The target is a pilin from Eubacteriales, possibly a single domain of it.

Target sequence: MLTAIAIPVFTAQLEKSREATDQANLRSAYAEQMTNLLTWDGTSTITPITVTSKQTQPNWQSNNNASAIMIADGINGSNGQSGFSATAKTGGATWEIGADTTNMKITCK

Starting antibody Fv, numbered sequentially along each chain: VH: QVQLVQSGAEVKKPGSSVKVSCKASGGTSSNPAFSWVRQAPGQGLEWMGGINGFNGRTNYAQKFQGRVTITADESSAYMELSSLRSEDTAVYYCATIVFLDYSAVMAYWGQGTLVTVSS VL: DIQMTQSPSTLSASVGDRVTITCRASQNVYDYLAWYQQKPGKAPNLLIYKASNLLTGVPSRFSGSGSGTEFTLTISSLQPDDLATYYCQQSRKGQTFGQGTKVEVK

Predicted complex (target, then binder):
């Protein structure tokens, strides 16, 4: 009885843990790229940061099955920019976290 | 579409300084990144340095470190070259940096400013 | 600073010829390399970014290849309008141009 109920609950908790890891890695990449953007000398390429997804299910299970989740607020003074969002990806896919120096924002693909 | 307009031609004596201005218009950014590139008569392009107009950070080519000062305000950049020599006779270009597929490129160029250094 | 060495310095070719210009970096620049065309009396124009991507509006006879330290600009069939000087430029660390290749049409 308990084992049959505990296995499905454990599997769901593993997926939420994978999504939490992905979101933490995305926030870390965003923070790094924001620092690169704000300290950019105007001359050199800012190389994108790759984050490999750990989540295994479509959408963000931990956020009501949403297709995208807000990771961080946008830069103060960015013209018309909303916050930094990431579309869910299945395991082994990648997010590419880049800098847009023209619009002073961080991008996620 | 960004347009860059530079200040007019200058004639300078050796040992003096020159300051060339570059005004950007037509873009959505009020503080673009600027680079300065010069070209001596019959010679190639030579990058001098650049500035992030948002934060004022600069990067100078080693050859010009100590003689060049690049500054910017909201829509303009300025390049000052000191201790001028006859070898500094060149056309001085400003350009803006954009990222295309994450690669920094000089997409928009000013018309160039001729600086002649002669006795 | 990263040094960029471009060859040849001058190239003379007939209309319709395949033209190849090479560019070598002193350090790995990955694919952060651009090619510019400069016609006499004009500012340079961007042709190719990120080693191989053709800017919109540039004729398809232009192509770029390479990565790391070795790069090539190719004009598959030289036209009279291609009389210009061509520069490679790295953007991994600051900016550095090659010394240029002047292309003359016979």

Nothing here rests on binding measurements: every structure and outcome is a prediction.

## Variant 1: VL 91

Problem: What happens on changing VL Ser91 to Arg, in CDR-L3?

Solution: The variant ranks worse, so the starting design remains the parent. Serine hydrogen-bonds to target Thr45 through both backbone and side chain. Arginine keeps a backbone bond there and reaches the backbone of target Thr43, but VL Tyr32 loses its bond to target Thr47. The long side chain probably unsettles a close polar fit.

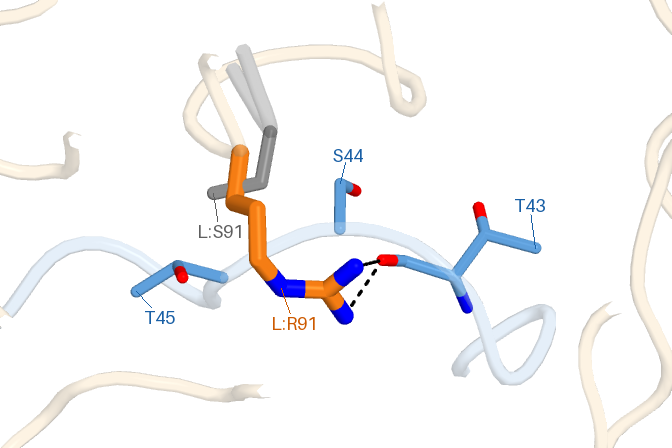
VL Ser91 to Arg beside target Thr43, Ser44 and Thr45, with the old side chain gray, the new one orange and the target blue. Throughout, dashed lines are the polar contacts of just the one model drawn; some don't hold up in repeat predictions, and the text doesn't count them.

## Variant 2: VH 29 and VL 95

Problem: How does VH Ser29 to Gln fare with VL Gln95 to Leu?

Solution: It ranks far worse and is dropped. In the parent, VH Ser29 of CDR-H1 only grazes target Thr102, while VL Gln95 of CDR-L3 hydrogen-bonds to the backbone of target Thr43. Leucine's side chain cannot make that bond, but no reliable complex is predicted, and either edit could be responsible.

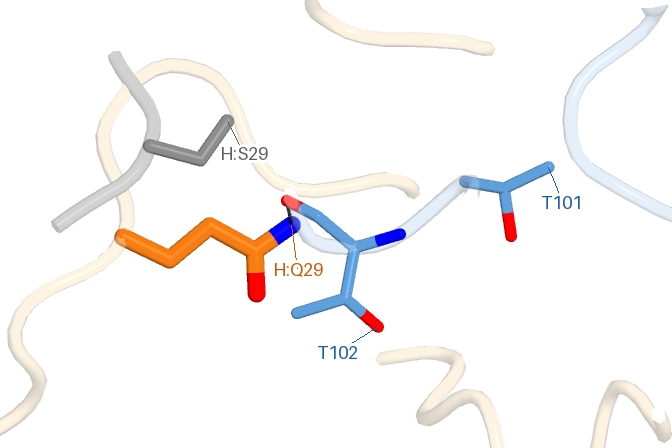
VH Ser29 to Gln near target Thr101 and Thr102.

## Variant 3: VH 58 and VL 95

Problem: What about VH Thr58 to Val with VL Gln95 to Tyr?

Solution: This pair ranks far worse and is set aside. VH Thr58, in CDR-H2, has little contact with target Asp41, and valine is similar in size. The tyrosine ring may crowd target Thr43, although without a credible binding mode that is conjecture.

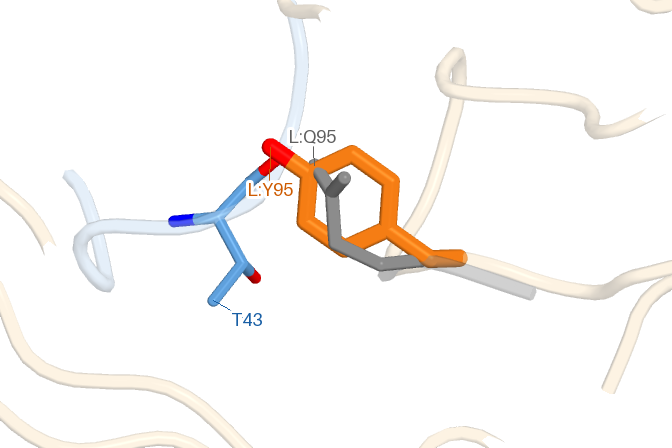
VL Gln95 to Tyr next to target Thr43.

## Variant 4: VH 51 and 57

Problem: What follows from VH Ile51 to Thr and VH Arg57 to Glu, both in CDR-H2?

Solution: The design ranks worse, and the parent stays. VH Ile51 is peripheral, while VH Arg57 rests against target Thr39 and Asp41. Glutamate could repel that aspartate, and threonine could weaken the loop's internal packing. The predicted placement is too uncertain to tell.

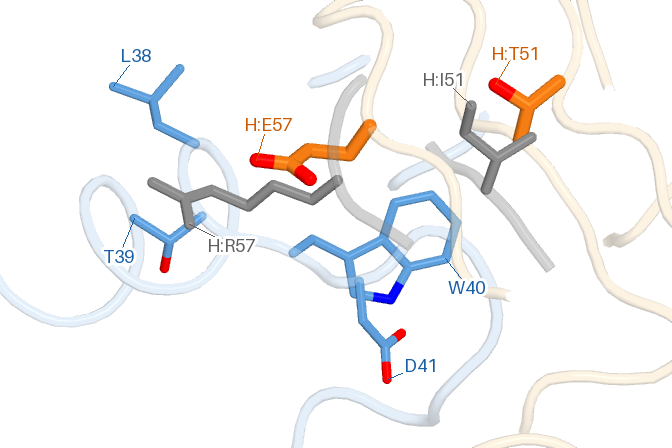
VH Arg57 to Glu and VH Ile51 to Thr near target Leu38, Thr39, Trp40 and Asp41.

## Variant 5: VH 97

Problem: How does VH Ile97 to Tyr, in CDR-H3, compare with the parent?

Solution: Tyrosine ranks worse and is not kept. Isoleucine makes a nonpolar contact with target Trp40, whereas the variant yields no dependable pose. The space beside the tryptophan may be too tight for another ring.

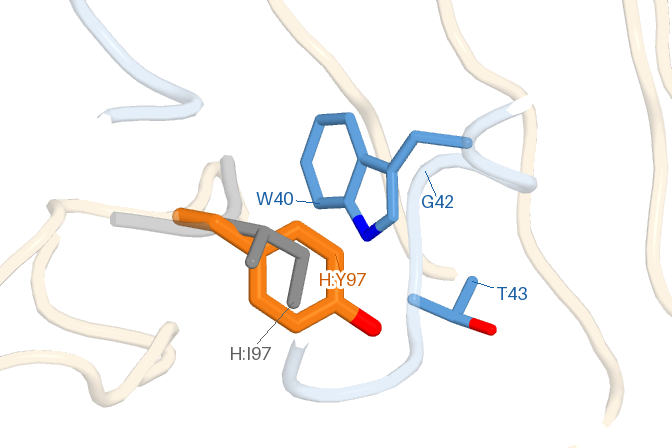
VH Ile97 to Tyr by target Trp40, Gly42 and Thr43.

## Variant 6: VH 33 and VL 91

Problem: What comes of VH Ala33 to Ser with VL Ser91 to Asp?

Solution: The combination ranks far worse and is discarded. VH Ala33, in CDR-H1, nestles against target Trp40 and Gly42, and VL Ser91 bonds to target Thr45. Burying a hydroxyl at the first site or a charge at the second could be costly, but no trustworthy structure emerges to show which.

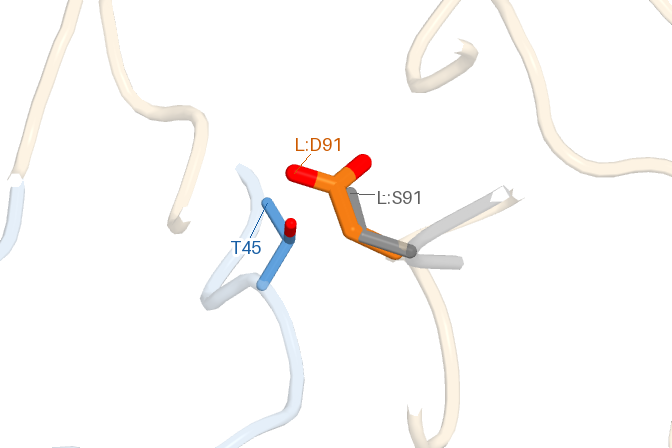
VL Ser91 to Asp beside target Thr45.

## Variant 7: VH 57 and VL 95

Problem: Where does VH Arg57 to Phe with VL Gln95 to Thr land?

Solution: It ranks about level with the parent, which is retained. Phenylalanine keeps the contact with target Thr39 but not Asp41. Threonine gives up the bond to target Thr43, and VL Tyr32 loses its bond to target Thr47. These interactions seem dispensable here, unless the edits offset each other.

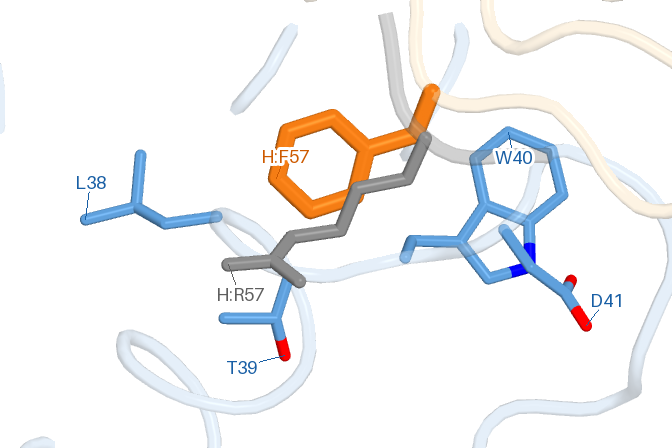
VH Arg57 to Phe near target Leu38, Thr39, Trp40 and Asp41.

## Variant 8: VH 59

Problem: What is the effect of VH Asn59 to Met, in CDR-H2?

Solution: Methionine ranks better, and this variant becomes the parent. Asparagine hydrogen-bonds to target Asp41 and Thr43, while methionine simply lies against Asp41. VH Ala104 gains packing on target Thr45, and VH Asn52 loses its contacts with target Asp41. The contacts do not readily explain the gain, though methionine may cost less to pull out of water.

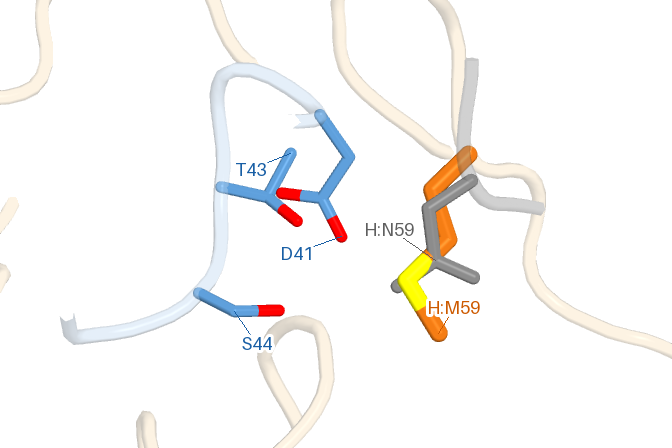
VH Asn59 to Met by target Asp41, Thr43 and Ser44.

## Variant 9: VH 97 and 103

Problem: How do VH Ile97 to Val and VH Ser103 to Val do together in CDR-H3?

Solution: They rank better, and both are carried forward. The smaller VH Val97 still meets target Trp40, and VH Val103, like serine, only brushes target Thr45. VH Asn52 recovers its packing and backbone bond with target Asp41. The interface may settle more closely, but neither edit can be credited alone.

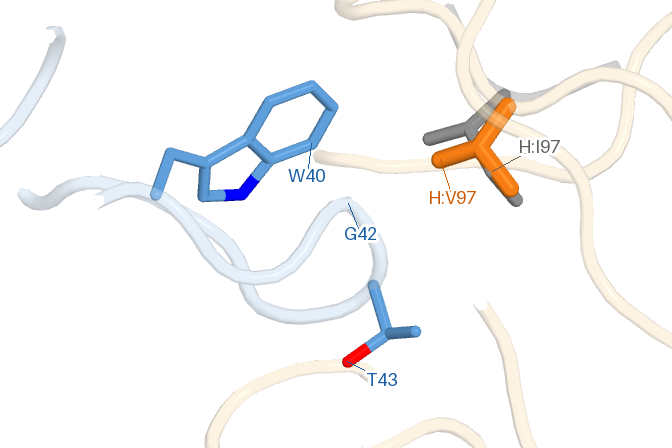
VH Ile97 to Val by target Trp40, Gly42 and Thr43.

## Variant 10: VH 50 and 99

Problem: What results from VH Gly50 to Glu with VH Phe99 to Leu?

Solution: Ranking far worse, the pair is rejected, and no convincing complex forms in the model. VH Gly50, in CDR-H2, lies near target Asp41 and Thr43, where glutamate would add bulk and a potentially repelled charge. VH Phe99, in CDR-H3, touches target Trp40, Thr45, Ile46 and Thr101, a surface leucine may cover less well.

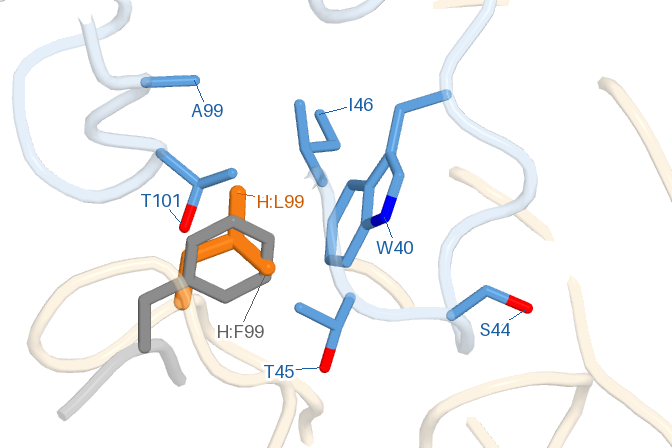
VH Phe99 to Leu among target Trp40, Ser44, Thr45, Ile46, Ala99 and Thr101.

## Variant 11: VH 35 and VL 95

Problem: What does VH Ser35 to Gln do alongside VL Gln95 to Asn?

Solution: The variant ranks worse, leaving the parent in place. VH Ser35, in CDR-H1, hardly reaches target Thr43, whereas glutamine bonds to it and to the backbone of target Gly42. The shorter VL Asn95 still touches target Thr43 but loses the bond to its backbone. New hydrogen bonds evidently do not guarantee a gain.

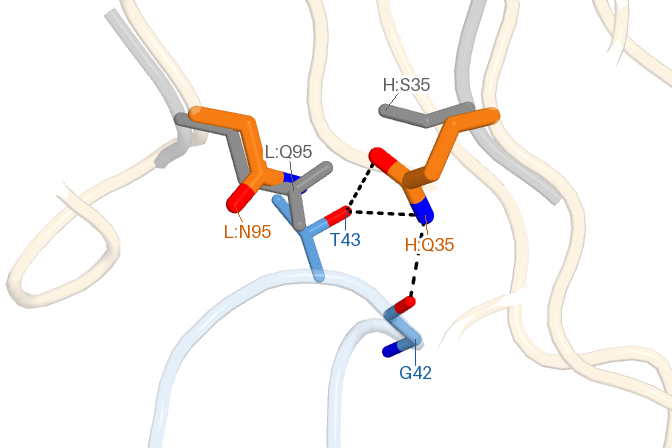
VH Ser35 to Gln and VL Gln95 to Asn around target Gly42 and Thr43.

## Variant 12: VH 58

Problem: What difference does VH Thr58 to His make?

Solution: The ranking is essentially unchanged, and the parent keeps threonine. Both residues merely skim target Asp41, though neighboring VH Arg57 now packs against it. The side chain at VH 58 probably contributes little directly.

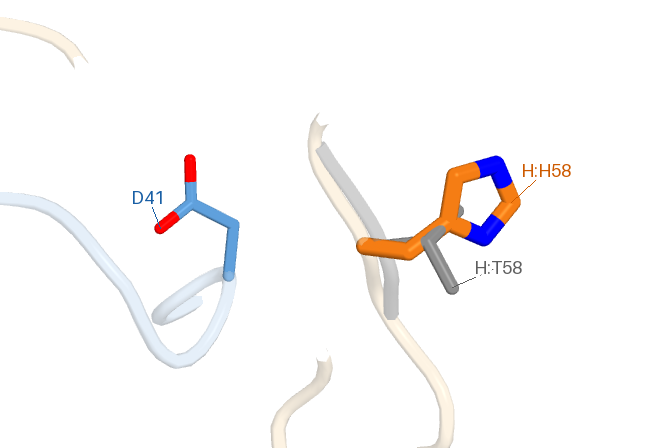
VH Thr58 to His near target Asp41.

## Variant 13: VH 57 and 101

Problem: How does VH Arg57 to Phe fare with VH Asp101 to Arg?

Solution: This design ranks far worse and is abandoned. The antibody sits differently, with VH 57 leaving target Thr39 for Met34, Leu37, Leu38, Gly77 and Met104. VH Asp101, in CDR-H3, lies near target Lys109, but arginine finds no stable partner. Since phenylalanine was tolerated in variant 7, the charge reversal is suspect, though the backgrounds differ.

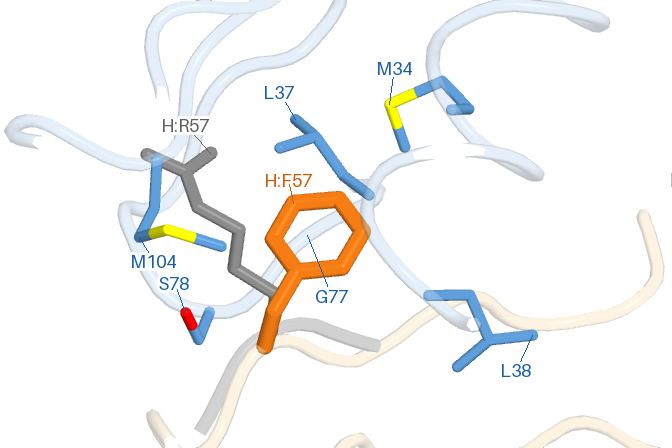
VH Arg57 to Phe, with the old binder overlaid on the new pose, near target Met34, Leu37, Leu38, Gly77, Ser78 and Met104.

## Variant 14: VH 54 and 99

Problem: What happens with VH Phe54 to Glu and VH Phe99 to Trp?

Solution: The pair ranks better and forms the new parent. In CDR-H2, glutamate largely gives up the contact with target Met104. Tryptophan trades phenylalanine's contacts for packing on target Ala99 and Asp100, a hydrogen bond to the Ala99 backbone, and a bond from its own backbone to target Thr102. Its ring NH, which phenylalanine lacks, plausibly helps, but the edits are not tested separately.

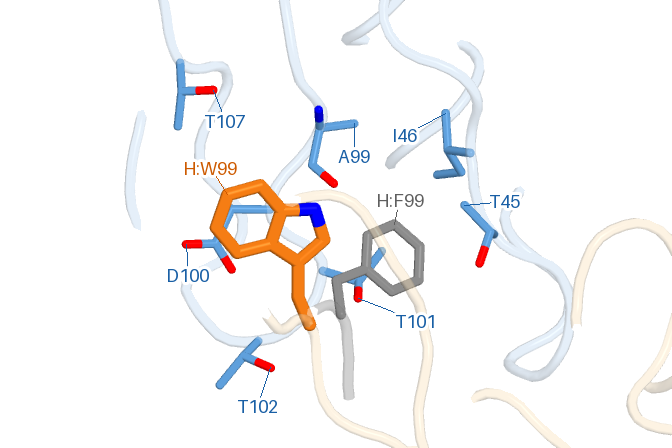
VH Phe99 to Trp among target Thr45, Ile46, Ala99, Asp100, Thr101, Thr102 and Thr107.

## Variant 15: VH 102

Problem: What is the outcome of VH Tyr102 to Val, in CDR-H3?

Solution: Valine ranks far worse, so tyrosine stays. The ring spans target Pro48, Gly98 and Lys109, while valine reaches only Pro48. VH Trp99 also loses its hydrogen bonds, and VH Val103 its packing on target Thr45, suggesting that tyrosine braces the whole loop.

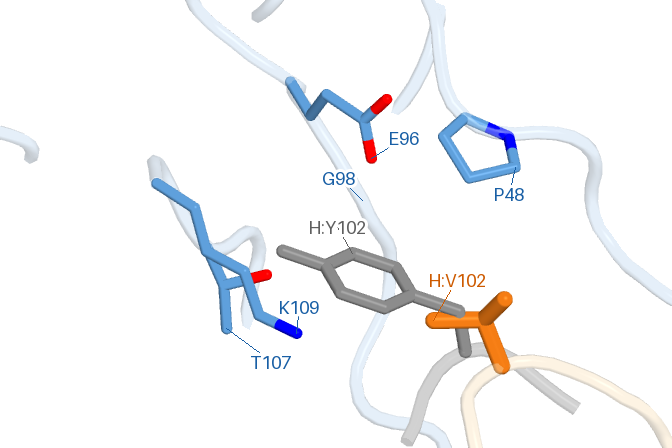
VH Tyr102 to Val by target Pro48, Glu96, Gly98, Thr107 and Lys109.

## Variant 16: VH 50 and 58

Problem: How does VH Gly50 to Asp compare when joined by VH Thr58 to Phe?

Solution: It ranks far worse and is not adopted. Both original residues make only slight contact with target Asp41, and the variant's placement is unreliable. As in variant 10, an acid at VH 50 may crowd or repel that aspartate, though neither variant isolates the effect.

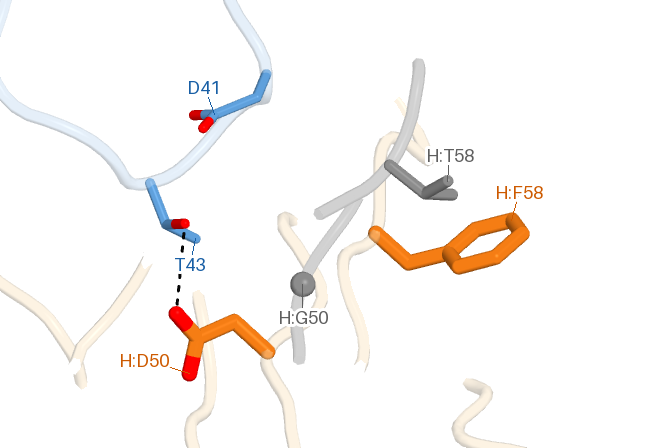
VH Gly50 to Asp and VH Thr58 to Phe near target Asp41 and Thr43.

## Variant 17: VL 92

Problem: What follows from VL Arg92 to Gly, in CDR-L3?

Solution: Glycine ranks far worse, and the parent stands. Either residue scarcely meets target Ser44 and Thr45, so contacts do not explain the drop. Glycine may loosen the loop that positions VL Ser91.

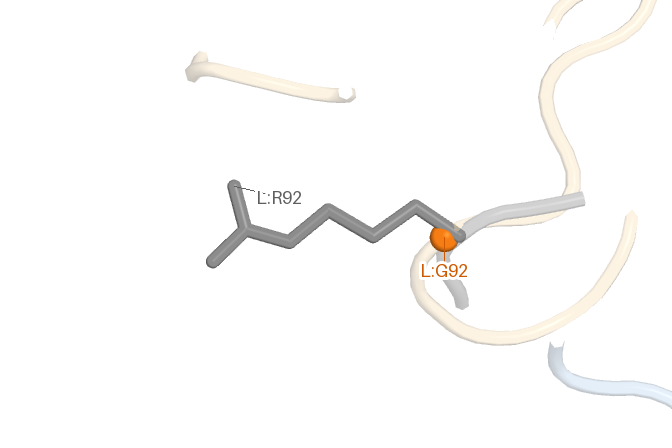
VL Arg92 to Gly, with no target residue close enough to be drawn.

## What this target wants

Variant 14 is the best design, ranking far better than the start with a confidently predicted interface. It carries VH Glu54, Met59, Val97, Trp99 and Val103.

Final sequence: VH: QVQLVQSGAEVKKPGSSVKVSCKASGGTSSNPAFSWVRQAPGQGLEWMGGINGENGRTMYAQKFQGRVTITADESSAYMELSSLRSEDTAVYYCATVVWLDYVAVMAYWGQGTLVTVSS VL: DIQMTQSPSTLSASVGDRVTITCRASQNVYDYLAWYQQKPGKAPNLLIYKASNLLTGVPSRFSGSGSGTEFTLTISSLQPDDLATYYCQQSRKGQTFGQGTKVEVK

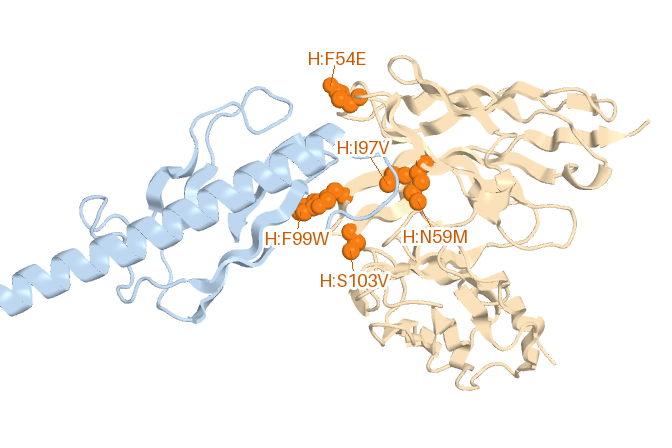
The final complex, with the target pale blue, the binder pale orange and the changed side chains as orange spheres.

The predictions favor a close grip on the target loop from Trp40 to Pro48. Compact nonpolar VH Ala33 and Val97 sit against target Trp40, and VH Met59 against target Asp41. Polar VH Asn52 and Asn55 bond to the target backbone, while small VL Ser91 bonds to target Thr45. Large aromatics extend the grip onto the neighboring strand: VH Trp99 at target Ala99, and VH Tyr102 at target Gly98 and Lys109.

The predictions disfavor arginine at VL 91, tyrosine at VH 97, valine at VH 102 and glycine at VL 92. Paired edits also suggest, less firmly, avoiding acids near target Asp41, positive charge near target Lys109, and bulky hydrophobic residues at VL 95.